This site asks a binder to cover exposed hydrophobic side chains on β-strands and adjoining loops while satisfying nearby backbone groups and a rim of mixed charge. The target is a MoaD/ThiS family protein from Thermoprotei, and the binder is an antibody Fv. All structures and binding effects are model predictions, and experiments might show otherwise.

Target: MVKIKYIGYLAELAGRREEEFKINGKVKVKKLIEQRIKKGLEELVILVNGLPGSLETLVDDDDIVSILPVISGG

Starting design: VH: QVQLVQSGAEVKKPGASVKVSCKASGYTFTDFKMHWVRQAPGQGLEWMGYIKPKSGNTKYHQNFKDRVTMTRDTSISTAYMELSRLRSDDTAVYYCAREMDEDIPGPFFAYWGQGTTVTVSS VL: DIVMSQSPSSLSASVGDRVTITCKSSQSVNYSNSGYVFLAWYQQKPGKSPKLLIYWASNLASGVPDRFSGSGSGTDFTLTISSLQPEDFATYYCQQLGSGVTFGQGTKLEIK

This is the structural model for those sequences.
Amino acid sequence: MVKIKYIGYLAELAGRREEEFKINGKVKVKKLIEQRIKKGLEELVILVNGLPGSLETLVDDDDIVSILPVISGG
Amino acid sequence: QVQLVQSGAEVKKPGASVKVSCKASGYTFTDFKMHWVRQAPGQGLEWMGYIKPKSGNTKYHQNFKDRVTMTRDTSISTAYMELSRLRSDDTAVYYCAREMDEDIPGPFFAYWGQGTTVTVSS
Amino acid sequence: DIVMSQSPSSLSASVGDRVTITCKSSQSVNYSNSGYVFLAWYQQKPGKSPKLLIYWASNLASGVPDRFSGSGSGTDFTLTISSLQPEDFATYYCQQLGSGVTFGQGTKLEIK
Repeated sequence: MVKIKYIGYLAELAGRREEEFKINGKVKVKKLIEQRIKKGLEELVILVNGLPGSLETLVDDDDIVSILPVISGG
Repeated sequence: QVQLVQSGAEVKKPGASVKVSCKASGYTFTDFKMHWVRQAPGQGLEWMGYIKPKSGNTKYHQNFKDRVTMTRDTSISTAYMELSRLRSDDTAVYYCAREMDEDIPGPFFAYWGQGTTVTVSS
Repeated sequence: DIVMSQSPSSLSASVGDRVTITCKSSQSVNYSNSGYVFLAWYQQKPGKSPKLLIYWASNLASGVPDRFSGSGSGTDFTLTISSLQPEDFATYYCQQLGSGVTFGQGTKLEIK
């Protein structure tokens, strides 16, 4: 299962703190989260297995994706 | 309380292999990556790679990719790091390390094993 | 790999002193314009495992005294100890995770 974690206010926006998907082959992060995050998708910070990634990063069935909000002033 | 307890010191000859264990307790072992970091005498820290205990999948630093094998046994919450074709410059303390809690993603190592001294000498 | 350079390599200080240790990366460790900076600081005493002090360049880890602070972004970072205590004599390492994981070579802080 690929695991998606929604950090901070994004958990409220997505309606959950985390979710899991069974996937076959590799899938873009965007495809996994676009149904949960309707606005501001391009402004998200995306970590794949703890390392910087993007909406275009391909993930497989054992990956952990963390979605973080942009922080101001940082 | 999160604890990482490692196997004891090892003395090896060049060309041999060593397998270091790291037993985890105080958390769900399969929920967090386990990293391995080494430190040669009088030197800084060197990241070797990680294992995802749930799947067994690994990522290795290029410097170790052809000599390191990381494994785990989820039934006893234990991770292993095996380094083969040992050289004298592999003499170091080897640490297992776990990332922070799930709200702070990334390899910020909040929990460390006590270290395992591996000495490689003729 | 991103190369991390610390300075000084060592320093001597007295209890009560303000201490600043610097760390430079060979390329930016910012996540774009997000405000996240992928840099950490660790403390290590002889014969002991490292202890996480600072994550995301400026956030104190749990249980770390507030005399420790971190600052910087991009390529230039500092760790500051505002009033040195006897237990702060140790070696300090910075760590980047913007591209892979690499550590600085360390800064040894000794009693004057």

Numbering is sequential along each chain. Antibody residues are labelled heavy-chain or light-chain, and all others belong to the target.

## Candidate 1

Light-chain Tyr31Ile and Tyr36Ala, in CDR-L1, together reduce predicted binding. Originally, the first tyrosine covers target Val45, Leu47 and Pro52, the second covers Val45, Leu68, Pro69 and Ile71, and both hydrogen-bond to the target backbone. The mutant cannot be placed reliably, and the two effects cannot be separated. The starting sequence remains the working design.

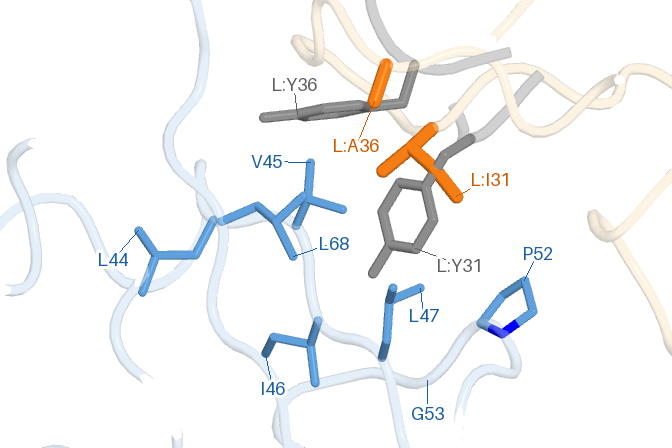
Light-chain Tyr31Ile and Tyr36Ala near target Val45, Leu47, Pro52 and Leu68, with old side chains gray, new ones orange and target residues blue. These views use one predicted model apiece and draw its polar contacts as dashes; only those that persist from model to model count as bonds in the text.

## Candidate 2

Heavy-chain Lys52Met, in CDR-H2, leaves predicted binding about unchanged and is not kept. Salt bridges to target Asp62 and Asp63 give way to packing against Asn49 and Ile64. Heavy-chain Asn57 also releases Asp62, while heavy-chain Lys59 reaches Leu51. New packing may offset the lost polar contacts.

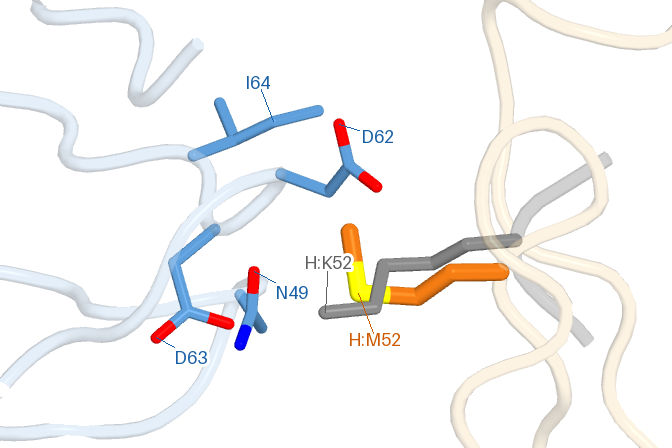
Heavy-chain Lys52Met with target Asn49, Asp62, Asp63 and Ile64.

## Candidate 3

Light-chain Tyr31Phe is disfavored by the calculation. The tyrosine hydrogen-bonds to the backbone of target Ile46 and Gly53, and phenylalanine lacks only its hydroxyl. This suggests that the ring alone is insufficient, although the mutant's placement is uncertain.

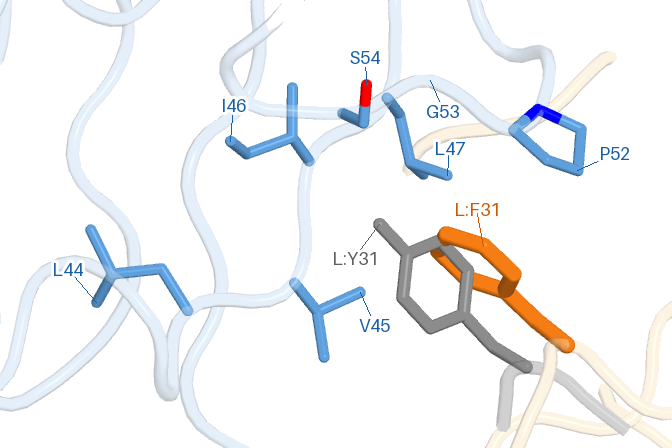
Light-chain Tyr31Phe with target Ile46, Leu47, Pro52 and Gly53.

## Candidate 4

With light-chain Tyr31Val and Leu97Val, predicted affinity decreases. Valine offers neither the tyrosine's ring nor its hydroxyl, whereas the CDR-L3 leucine only grazes target Gly50, Leu51 and Pro52. Losing the tyrosine is the likelier cause, but no dependable structure confirms this.

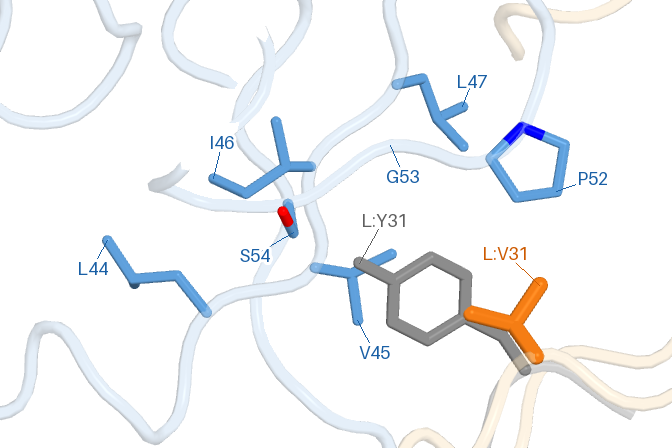
Light-chain Tyr31Val with target Val45, Leu47 and Pro52.

## Candidate 5

The heavy-chain Pro105Ser variant is predicted to bind more weakly. This CDR-H3 proline rests against target Leu47, Ser66 and Leu68. Serine is more polar and more flexible, so it may sacrifice both packing and loop shape, although its own contacts remain unresolved.

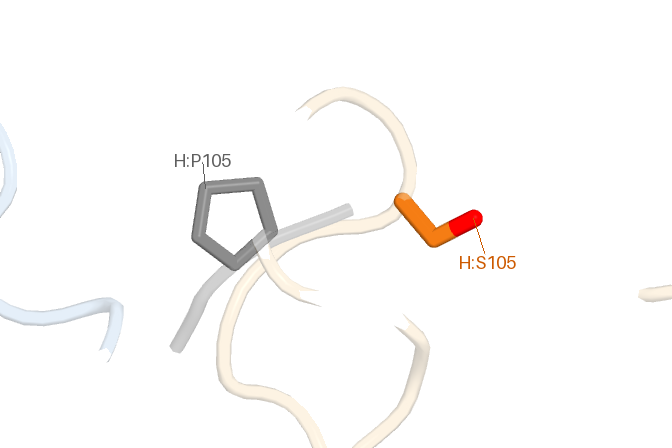
Heavy-chain Pro105Ser, with the old binder laid onto the new pose and no target residue close enough to draw.

## Candidate 6

Light-chain Gly98Tyr, in CDR-L3, improves predicted binding and enters the working design. Glycine scarcely reaches target Pro52, whereas tyrosine packs against it. Aromatic rings pair well with proline, and this one probably adds to the cover that light-chain Tyr31 and Phe38 already provide.

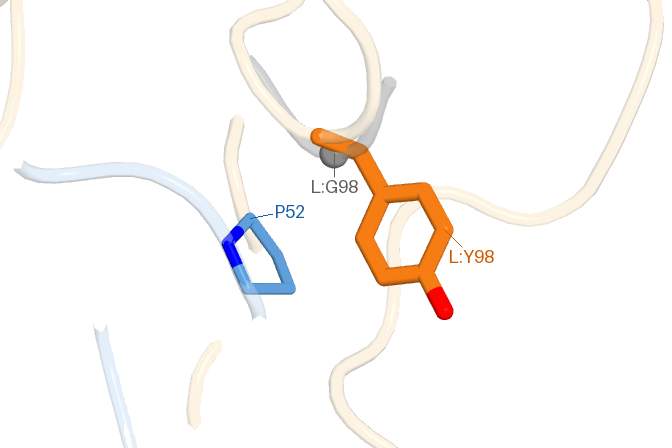
Light-chain Gly98Tyr with target Pro52.

## Candidate 7

Light-chain Tyr31Phe, repeated on the updated working design, again lowers predicted affinity. This time the model shows the ring still against target Val45, Leu47 and Pro52, but without the hydrogen bonds to Ile46 and Gly53. Their loss is the likely cost, which a new contact between light-chain Ser34 and Val45 does not repay.

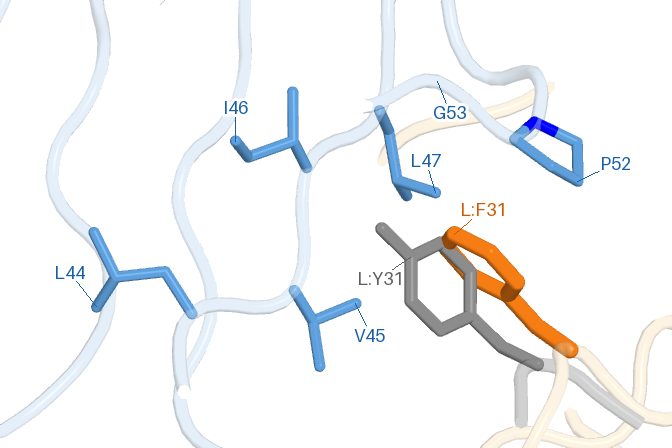
Light-chain Tyr31Phe with target Val45, Ile46, Leu47, Pro52 and Gly53.

## Candidate 8

Heavy-chain Lys33Met, in CDR-H1, is favored by the calculation and is retained. A hydrogen bond to the backbone of target Asn49 becomes packing against that residue, possibly sparing the cost of burying a charge. Elsewhere, heavy-chain Lys54 gains a salt bridge to Glu20 and heavy-chain Glu102 loses one to Lys5.

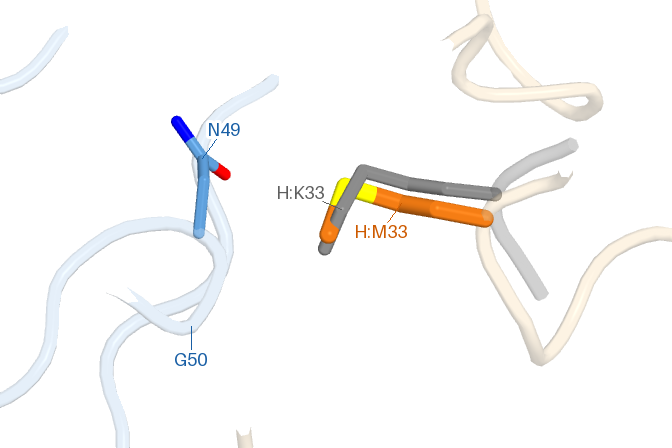
Heavy-chain Lys33Met with target Asn49 and Gly50.

## Candidate 9

The modelled interface deteriorates with heavy-chain Tyr50Thr, in CDR-H2. Tyrosine only brushes target Asn49, and threonine makes no lasting contact. Other residues rearrange: heavy-chain Pro105 trades Leu47 for Ile7, and light-chain Trp56 trades Leu68 for Leu47. The direct contact explains little, so the ring may instead support neighbouring loops.

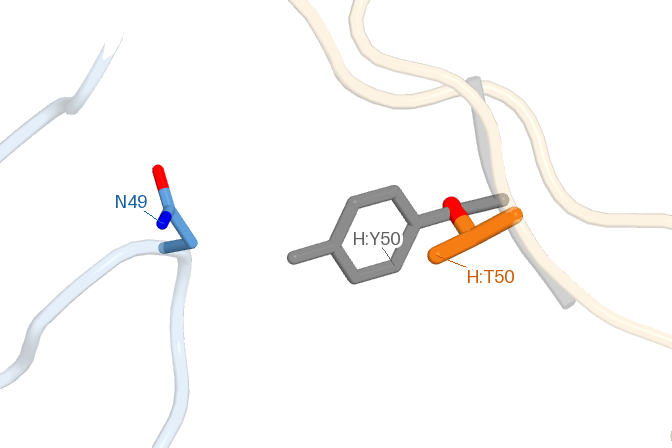
Heavy-chain Tyr50Thr with target Asn49.

## Candidate 10

Heavy-chain Pro107His and light-chain Gly100Asp together increase predicted affinity, and both are carried forward. In CDR-H3, histidine keeps proline's packing against target Gly50 but not Leu51. In CDR-L3, aspartate merely skims Leu51, as glycine does. Heavy-chain Pro105 gains Ile7, which may help, but neither mutation can be credited alone.

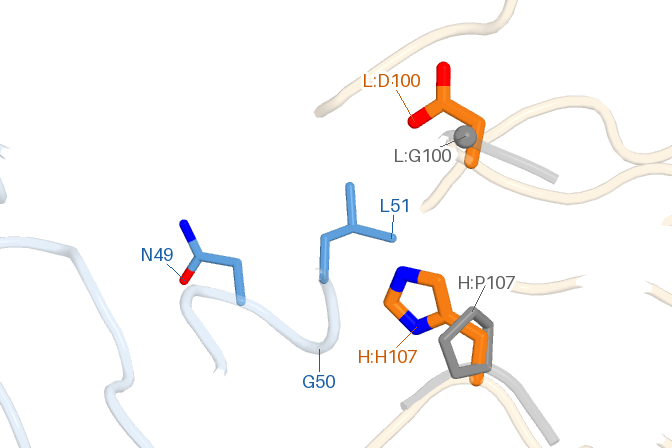
Heavy-chain Pro107His and light-chain Gly100Asp with target Asn49, Gly50 and Leu51.

## Candidate 11

Heavy-chain Glu102Gln with light-chain Phe38Val greatly reduces predicted binding. Glutamine removes a CDR-H3 negative charge near target Glu18 and lightly touches Lys5 and Ile7. In CDR-L1, valine retains phenylalanine's contact with Pro52 but loses Leu47, and light-chain Tyr36 stops packing against Pro69. Poorer hydrophobic cover is the plausible cause, though neither mutation is tested alone.

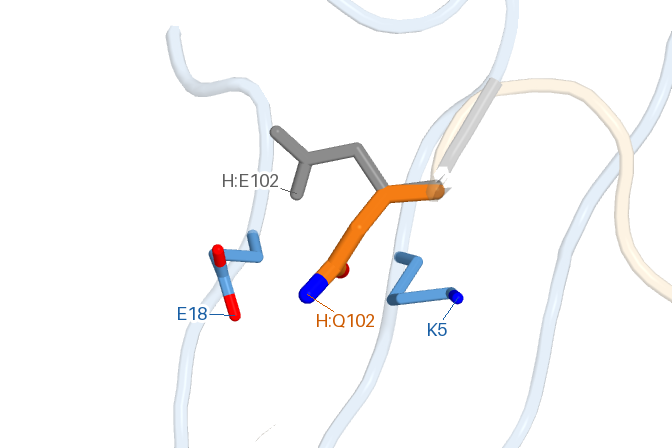
Heavy-chain Glu102Gln with target Lys5 and Glu18.

## Candidate 12

The calculation disfavors light-chain Tyr98Asn, so tyrosine stays. Packing against target Pro52 dwindles to marginal contact with Leu51 and Pro52. Like glycine, asparagine appears to lack the broad surface that suits this position.

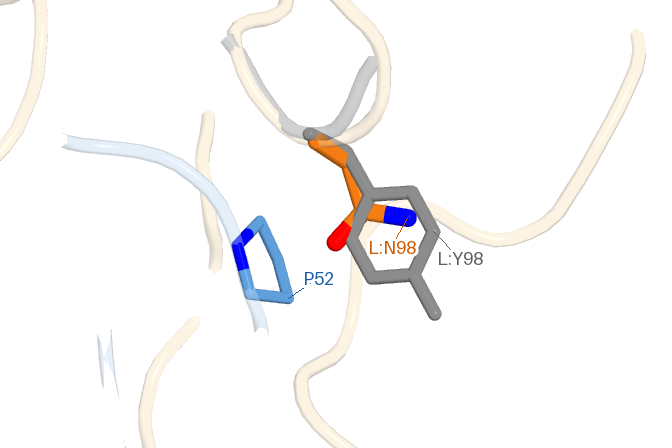
Light-chain Tyr98Asn with target Pro52.

## Candidate 13

Heavy-chain Glu102Trp has little effect on predicted affinity and is not adopted. Tryptophan removes the like charge near target Glu18, packs against Lys5 and hydrogen-bonds to it through its own backbone. However, heavy-chain Pro105 loses Ile7 and light-chain Tyr31 loses Leu47, which may cancel these gains.

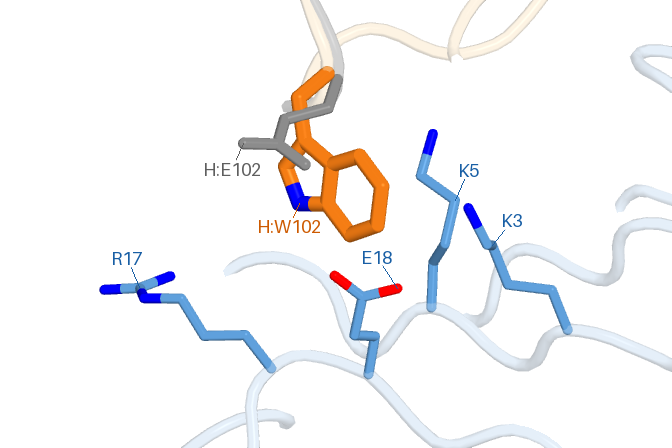
Heavy-chain Glu102Trp with target Lys3, Lys5, Arg17 and Glu18.

## Candidate 14

With light-chain Gly35Ser, in CDR-L1, predicted binding is essentially unchanged, and glycine stays. Either residue makes only glancing contact with target Ile71. Light-chain Ser34 loses its backbone hydrogen bond to Ile71, while heavy-chain Glu102 gains packing against Lys5, apparently an even exchange.

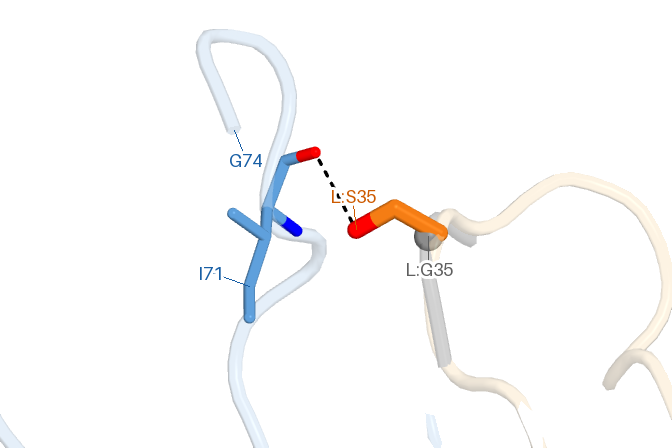
Light-chain Gly35Ser with target Ile71 and Gly74.

## Candidate 15

Light-chain Ser34Met and Leu97Val are together roughly neutral in the calculation, and neither is kept. In CDR-L1, methionine preserves the backbone hydrogen bond to target Ile71 and adds packing against Val45 and Val70, while valine stays as peripheral as leucine. Heavy-chain His107 gains a hydrogen bond to the Asn49 backbone, but light-chain Tyr31 loses Leu47, perhaps offsetting the additions.

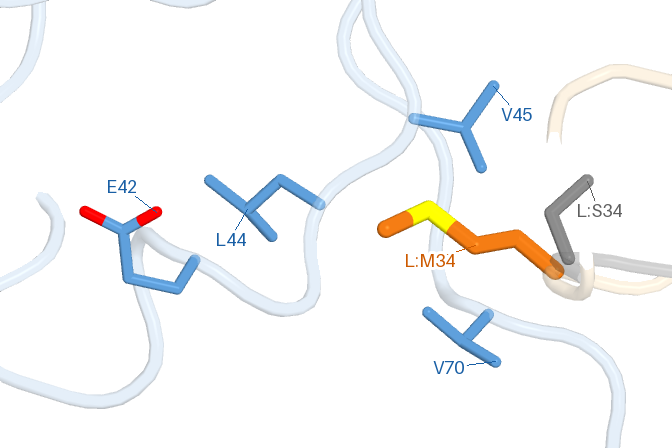
Light-chain Ser34Met with target Val45 and Val70.

## Design implications

The best design is candidate 10, which carries heavy-chain Lys33Met and Pro107His with light-chain Gly98Tyr and Gly100Asp. Its predicted binding is greatly improved over the start, and its interface is modelled with confidence.

Final design: VH: QVQLVQSGAEVKKPGASVKVSCKASGYTFTDFMMHWVRQAPGQGLEWMGYIKPKSGNTKYHQNFKDRVTMTRDTSISTAYMELSRLRSDDTAVYYCAREMDEDIPGHFFAYWGQGTTVTVSS VL: DIVMSQSPSSLSASVGDRVTITCKSSQSVNYSNSGYVFLAWYQQKPGKSPKLLIYWASNLASGVPDRFSGSGSGTDFTLTISSLQPEDFATYYCQQLYSDVTFGQGTKLEIK

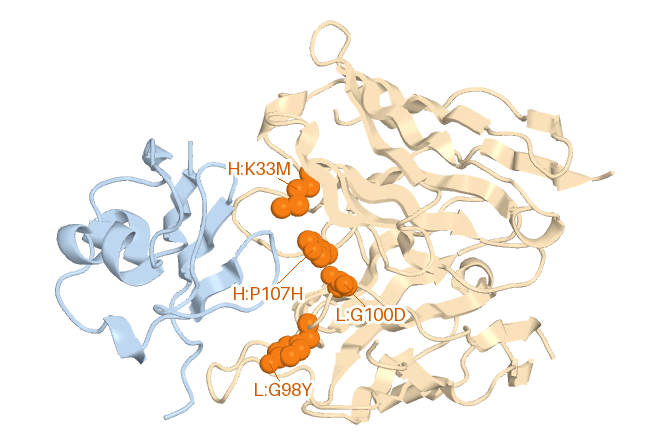
The final complex, with the target pale blue, the binder pale orange and side chains that differ from the start as orange spheres.

The predictions favor aromatic cover over target Val45, Leu47, Pro52 and Leu68, supplied by light-chain Tyr31, Tyr36, Phe38 and Tyr98. The evidence is clearest for light-chain Tyr31, which needs its hydroxyl, and light-chain Tyr98, since the other two change only in paired mutations. They also favor heavy-chain Pro105 on the hydrophobic strands, with uncharged heavy-chain Met33 and bulky heavy-chain Tyr50 near Asn49. Heavy-chain His107 and light-chain Asp100 are favored as a pair.

At the rim, heavy-chain Lys52, Lys54 and Asp103 meet opposite charges, although methionine substitutes for the first without predicted loss. The changes to avoid are smaller or more polar replacements for the central rings. Extra peripheral packing brings no predicted gain in the candidates where light-chain Tyr31 also loses contact with target Leu47.